A valine on an exposed strand sits at the center of this site, offering a small hydrophobic knob beside a long loop rich in proline and serine. It belongs to the target, a bacterial IPT/TIG domain-containing protein, and the binder is a three-helix miniprotein of 74 residues.

Target sequence: MDFVLTSGDQAVFNPGFAPAIVVAPAGVLTGSGSATVSGLPVCVQGDEVSVVVTAAYTTPTFPQPGAGILTITGLAPDQVATMSTSGGRPVLLKGSTFQARMQVVAPASNPSSVDTVPVYSGAGTFITSNTVTRAG

Starting binder: SEEEERRRARREFMEAVREAARLRVEAGVISREEAEEHERLAREFAEGLSAEELRFFLGQKRMLIRYYERRLAQ

That valine is the target's V105. At the start, the binder's second helix surrounds it with H38, A42 and F45, while the third helix follows the target's loop from P107 to T116. All structures and binding effects here are computed, and none has been tested in the lab. Each design is built from and compared with the reference, the best sequence so far, which is initially the starting binder.

Could F45Q, F56M and L64F give the binder a tighter predicted hold on the target?

Result: No, a looser hold is predicted, so the starting binder remains the reference. There, binder F45 covers target T54, A67 and V105, F56 rests on target Q64, and L64 meets target V114 and T116. The variant cannot be placed reliably. A polar glutamine may suit the hydrophobic patch poorly, but any of the replacements could be responsible.

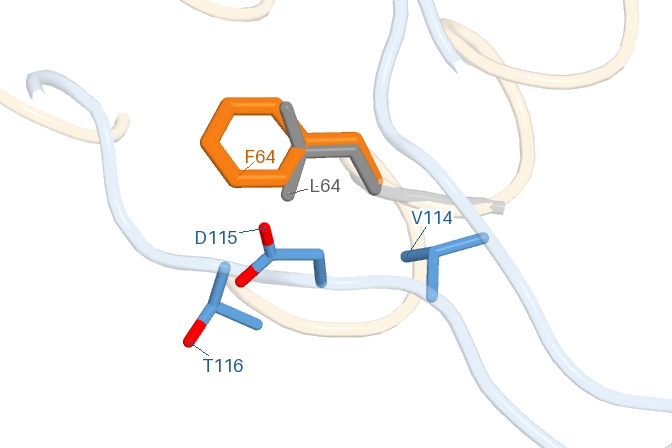
L64F beside target V114, D115 and T116, with the variant overlaid on the reference pose, the old side chain in gray, the new one in orange and target residues in blue. The close-ups each come from a single predicted structure, whose polar contacts are dashed; the text counts only contacts that most of the models share.

Is R24Q tolerated without loss of predicted affinity?

Result: Yes, and predicted affinity even improves, making this the new reference. In the first helix, R24 hydrogen-bonds to the target's T116 backbone and lies against P118, whereas glutamine only grazes both. Meanwhile, binder Y68 gains a contact with target T116. Perhaps removing the long, charged arginine lets the third helix settle against the loop.

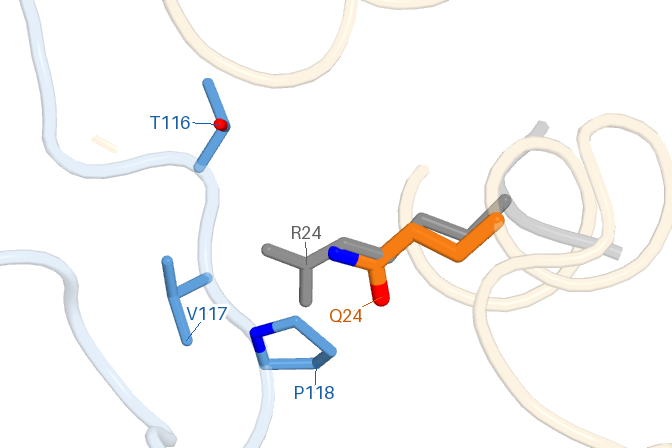
R24Q next to target T116, V117 and P118.

Is the F57L variant a stronger binder in the model?

Result: No, it's predicted to be a much weaker binder and is dropped. Leucine in the third helix still reaches target A106, but other contacts disappear: binder L41 with target Q103, A42 with target V105, and F56 with target Q64. This suggests that the larger ring helps seat both interface helices.

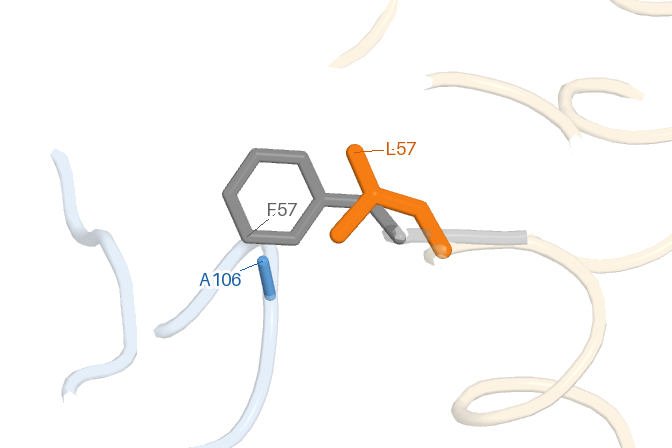
F57L against target A106.

Is F13T something I'd expect to regret ordering, binding-wise?

Result: Probably; modeled binding gets worse, so F13 stays. This first-helix residue only brushes target V105, and threonine makes no consistent contact. Binder F57 picks up target V105, but A42 loses it and L41 loses target Q103. The phenylalanine may matter mostly as hydrophobic support behind the interface.

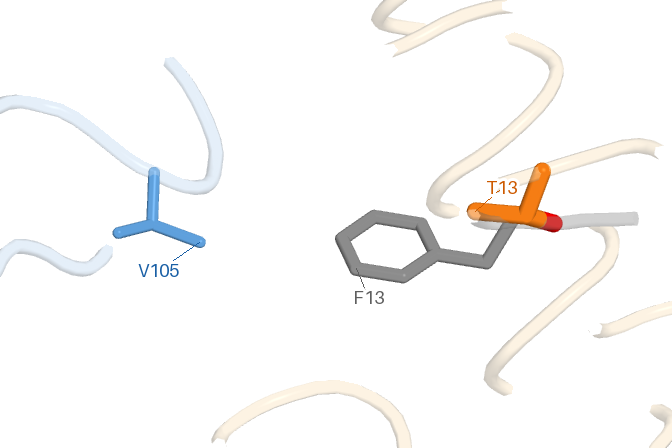
F13T near target V105.

Weaker or stronger in the model: the binder with E34S, A42M and F45N?

Result: Much weaker by prediction, and none of the replacements is kept. The variant has no dependable bound arrangement. In the reference's second helix, E34 forms a salt bridge with target R101, while A42 and F45 lie against target V105. Lost charge pairing, crowding by methionine and lost aromatic surface are all plausible causes that this design cannot separate.

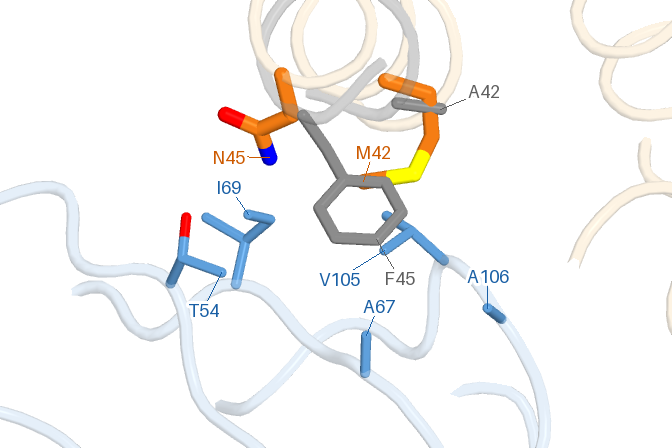
F45N and A42M overlaid on the reference pose, with target T54, A67, I69, V105 and A106.

Could E36A and E44R tighten the binder's modeled hold on the target?

Result: No, the predicted hold stays similar, and the reference stands. Neither of these second-helix glutamates engages the target consistently, and nor does the new alanine. The arginine reaches target V52, a reminder that an added contact need not bring a gain.

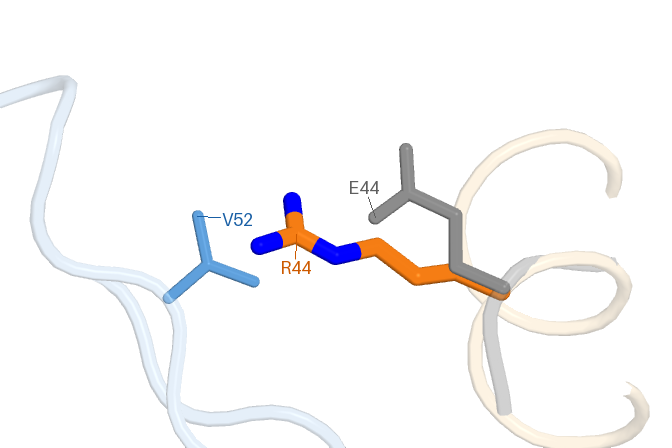
E44R beside target V52.

Are F45L and F56W tolerated without loss of predicted affinity?

Result: No, predicted affinity is lost, and both are discarded. Binder L45 keeps target T54 and V105 but trades A67 for I69. The bulky W56 gives up target Q64 and only skims P65. Binder F13 and F57 gain contacts with target V105 and A67 respectively, while L41 loses target Q103. Both replacements are hydrophobic, so shape may be the problem.

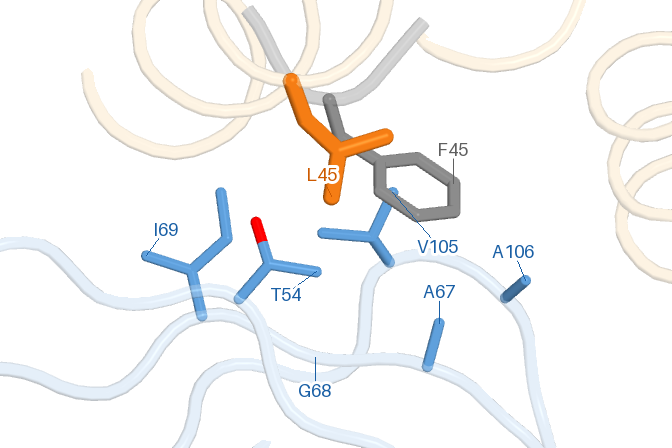
F45L among target T54, A67, I69 and V105.

Is the variant with L41Y, Q60H and M63R predicted to be a stronger binder?

Result: No, it's a weaker binder in the model, so the reference is unchanged. Binder Y41 adds target V52 and T71 to the leucine's I69 and Q103. H60 keeps the glutamine's partners and hydrogen-bonds to the target's P107 backbone, and R63 adds bonds to the target backbone at N110 and S113. This richer set of contacts does not explain the loss.

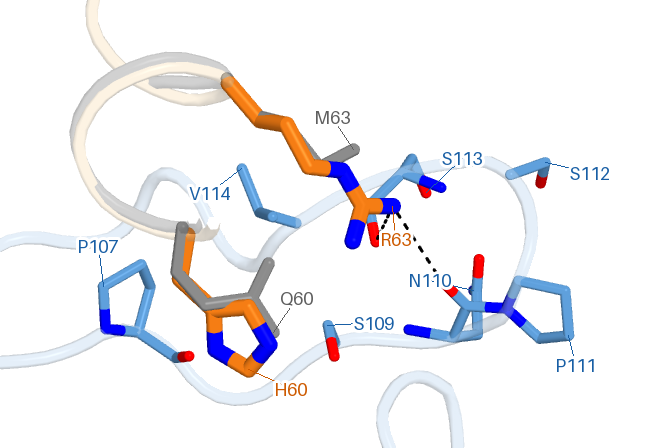
M63R and Q60H along the target loop, including P107, S109, N110, S113 and V114.

Would I expect to regret ordering E37D, F45Y and K61Q, binding-wise?

Result: Not really; predicted binding is about the same, and the reference stays. Each replacement preserves a role: D37 remains at the fringe of target Q103, Y45 covers the same patch as phenylalanine, and Q61 keeps the hydrogen bond to the target's V105 backbone. Binder H38 also shifts from target V104 and V105 to Q103, with no apparent net cost.

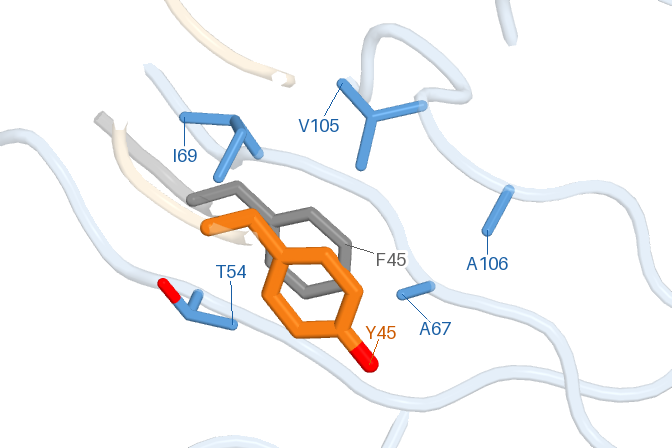
F45Y over target T54, A67, I69 and V105.

Weaker or stronger by prediction: the binder with E34M and F57Q?

Result: Far weaker in the model, so neither carries forward. No trustworthy complex emerges. Methionine cannot reproduce the salt bridge between binder E34 and target R101, and glutamine puts a polar amide where the F57 ring meets target A106. Either could hurt, though the earlier leucine result already marks binder position 57 as sensitive.

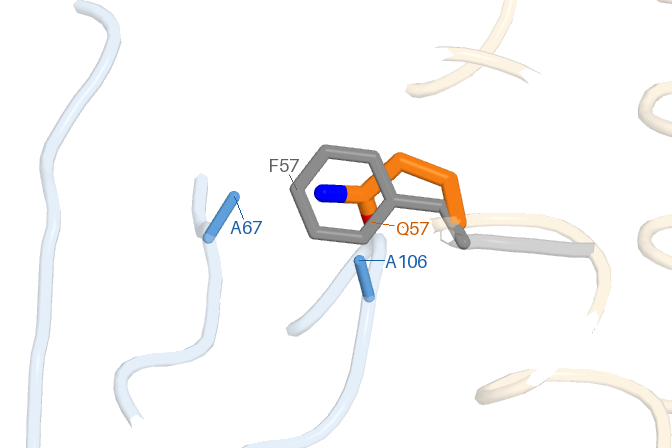
F57Q overlaid on the reference pose near target A67 and A106.

Could K61S give the binder a tighter predicted hold?

Result: No, the modeled hold is looser, and serine is not kept. From the third helix, K61 hydrogen-bonds to the target's V105 backbone. Serine scarcely reaches target V105 or P107, and binder L41 also loses target Q103. Since glutamine spans this gap too, serine is probably just too short.

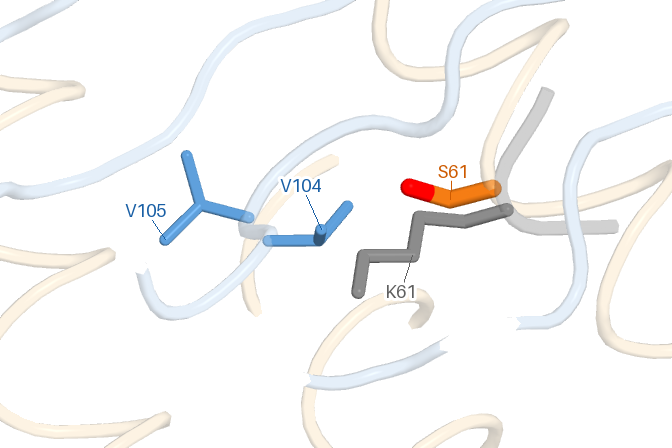
K61S opposite target V104 and V105.

Are Q24K, H38V and Q60K tolerated without loss of modeled affinity?

Result: No, predicted affinity falls sharply, and the design is set aside. K24 only grazes target P118. V38 rests on target Q103, giving up the histidine's contacts with V104 and V105, while K60 keeps target P107 and S109 and adds a hydrogen bond to Q64. Binder F56 loses target Q64, and Y68 loses target T116. The lysines may be displacing these aromatic neighbors, but no replacement is isolated.

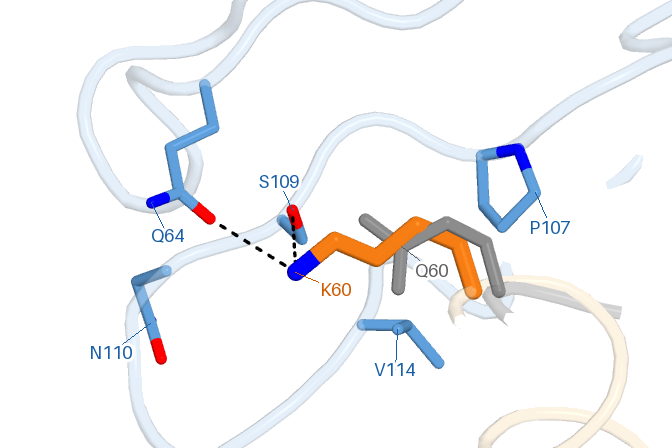
Q60K with target Q64, P107, S109, N110 and V114.

Is the variant with H38T and F56Y a stronger binder in the model?

Result: Yes, it is predicted to be stronger and becomes the reference. T38 exchanges the histidine's contacts for a hydrogen bond to target Q103, which the similarly shaped valine side chain cannot make. Y56 trades packing against target Q64 for a hydrogen bond to the P65 backbone. Binder F57 now also covers target G66 and A67, and L64 reaches target P107, although Y68 leaves target T116. The new hydroxyls may seat the helices better, but the credit belongs to the pair.

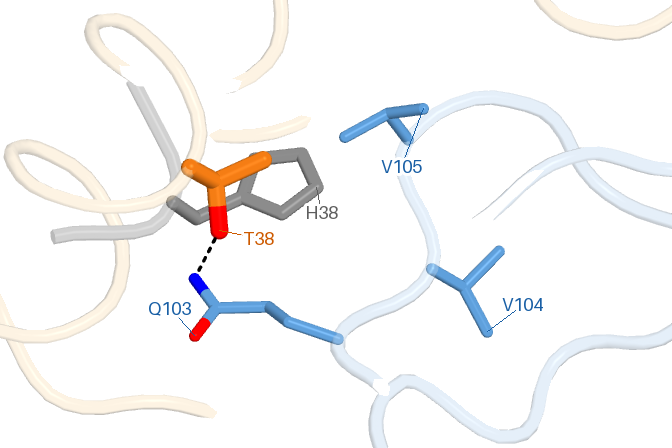
H38T beside target Q103, V104 and V105.

Is the design with A42K, M63L and L64F an order I'd expect to regret?

Result: Probably; computed binding gets much worse, so the reference holds. The model finds no convincing placement for this variant. In the reference, small A42 fits against target V105, M63 lies on target S113 and V114, and L64 nestles among target P107, V114 and T116. A long, charged lysine facing valine is one suspect, and a rigid ring crowding the loop is another.

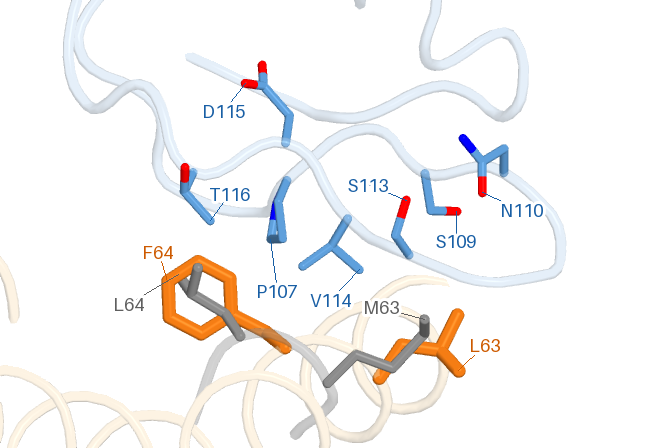
L64F and M63L overlaid on the reference pose, with target loop residues including P107, S113, V114 and T116.

Weaker or stronger in the model: the binder with E37Y and Q60E?

Result: Weaker by prediction, and both are left behind. Y37 makes only glancing contact with target T71 and Q103, much as glutamate does with Q103. E60 retains the hydrogen bond to target S109 but loses those the reference glutamine makes to the target's P65 and P107 backbone. A negative charge near backbone carbonyls may be unfavorable, though the tyrosine could contribute too.

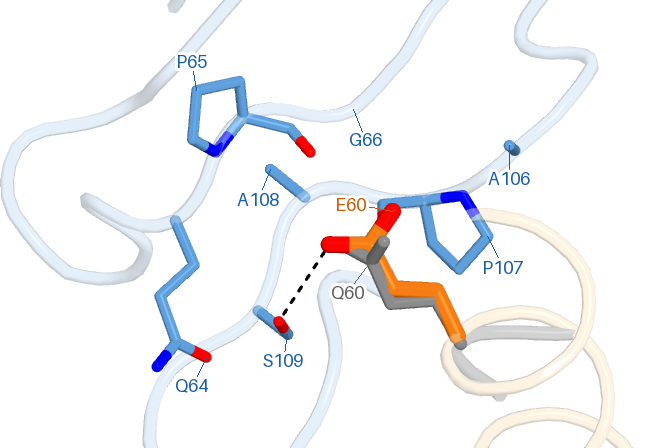
Q60E among target Q64, P65, P107 and S109.

Could F57L, made on the current reference, give a tighter modeled hold?

Result: No, a looser hold is predicted, so F57 remains. Leucine keeps target A67 and A106 but loses G66, while binder K61 gains a contact with target A106. Leucine now fares worse in two backgrounds, suggesting that a broad, flat ring better suits this surface of very small residues.

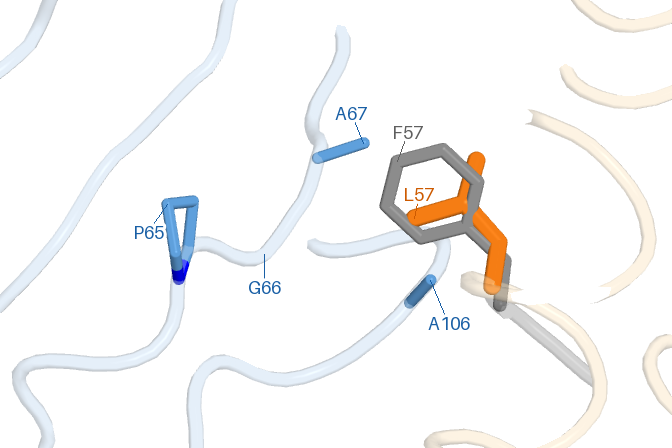
F57L facing target P65, G66, A67 and A106.

Are Q60A, K61L and M63K tolerated without loss of predicted affinity?

Result: Yes, and modeled affinity even improves, so all three join the reference. A60 gives up the glutamine's hydrogen bonds but stays against target P107. L61 loses the bond to the target's V105 backbone and lies on A106 and P107. K63 leaves target S113, keeps V114 and hydrogen-bonds to the P111 backbone. Burying polar groups costs them their water, so snug hydrophobic packing may be the better bargain here, although the individual contributions are unknown.

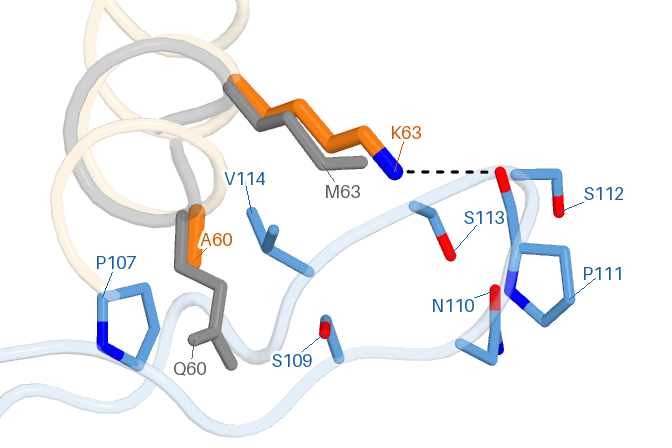
Q60A and M63K along the target loop, including P107, S109, P111 and V114.

Is the variant with V29R and Y67D predicted to be a stronger binder?

Result: No, it's expected to bind about as well and is not adopted. In the binder's first connecting loop, R29 leans on target P118, which valine hardly reaches. D67 keeps the tyrosine's contact with target T116, and binder R71 adds packing and a hydrogen bond there. This edge of the interface seems to accept varied chemistry.

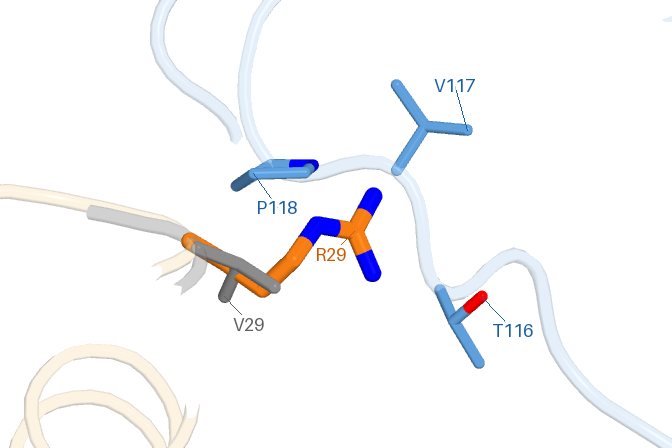
V29R next to target T116, V117 and P118.

The best design overall carries R24Q, H38T, F56Y, Q60A, K61L and M63K. It is predicted to bind far better than the starting binder, and its interface is modeled with confidence.

Final binder: SEEEERRRARREFMEAVREAARLQVEAGVISREEAEETERLAREFAEGLSAEELRYFLGALRKLIRYYERRLAQ

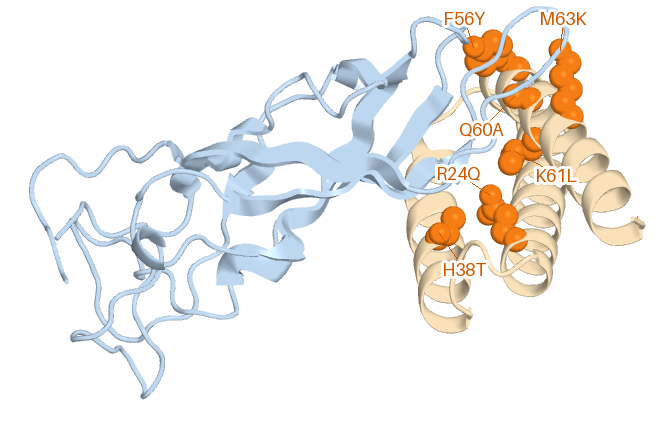
The final complex, with the target in pale blue, the binder in pale orange and side chains that differ from the start as orange spheres.

So what does this target want? The predictions favor a closely fitted hydrophobic center. Binder position 57 does best with phenylalanine across target G66, A67 and A106. Position 45 appears to prefer an aromatic ring over target T54 and A67, and position 42 a small alanine against target V105, with L41 alongside on target I69 and F13 supporting from behind. Around the target's P107, the favored binder combination is alanine at 60 and leucines at 61 and 64.

Around that center, the predictions favor well-placed polar groups: binder E34 paired with target R101, T38 bonded to target Q103, and Y56 and K63 reaching the target backbone at P65 and P111. Glutamine is preferred to arginine at binder position 24.

The clearest things to avoid are leucine at binder position 57, threonine at 13 and serine at 61, each a smaller side chain that weakens predicted binding on its own. Combined replacements also warn, less directly, against bulk at 42, phenylalanine at 64, polar amides at 45 or 57, charge at 60 and removal of the glutamate at 34. Throughout, fit and chemistry appear to matter more than simply adding contacts.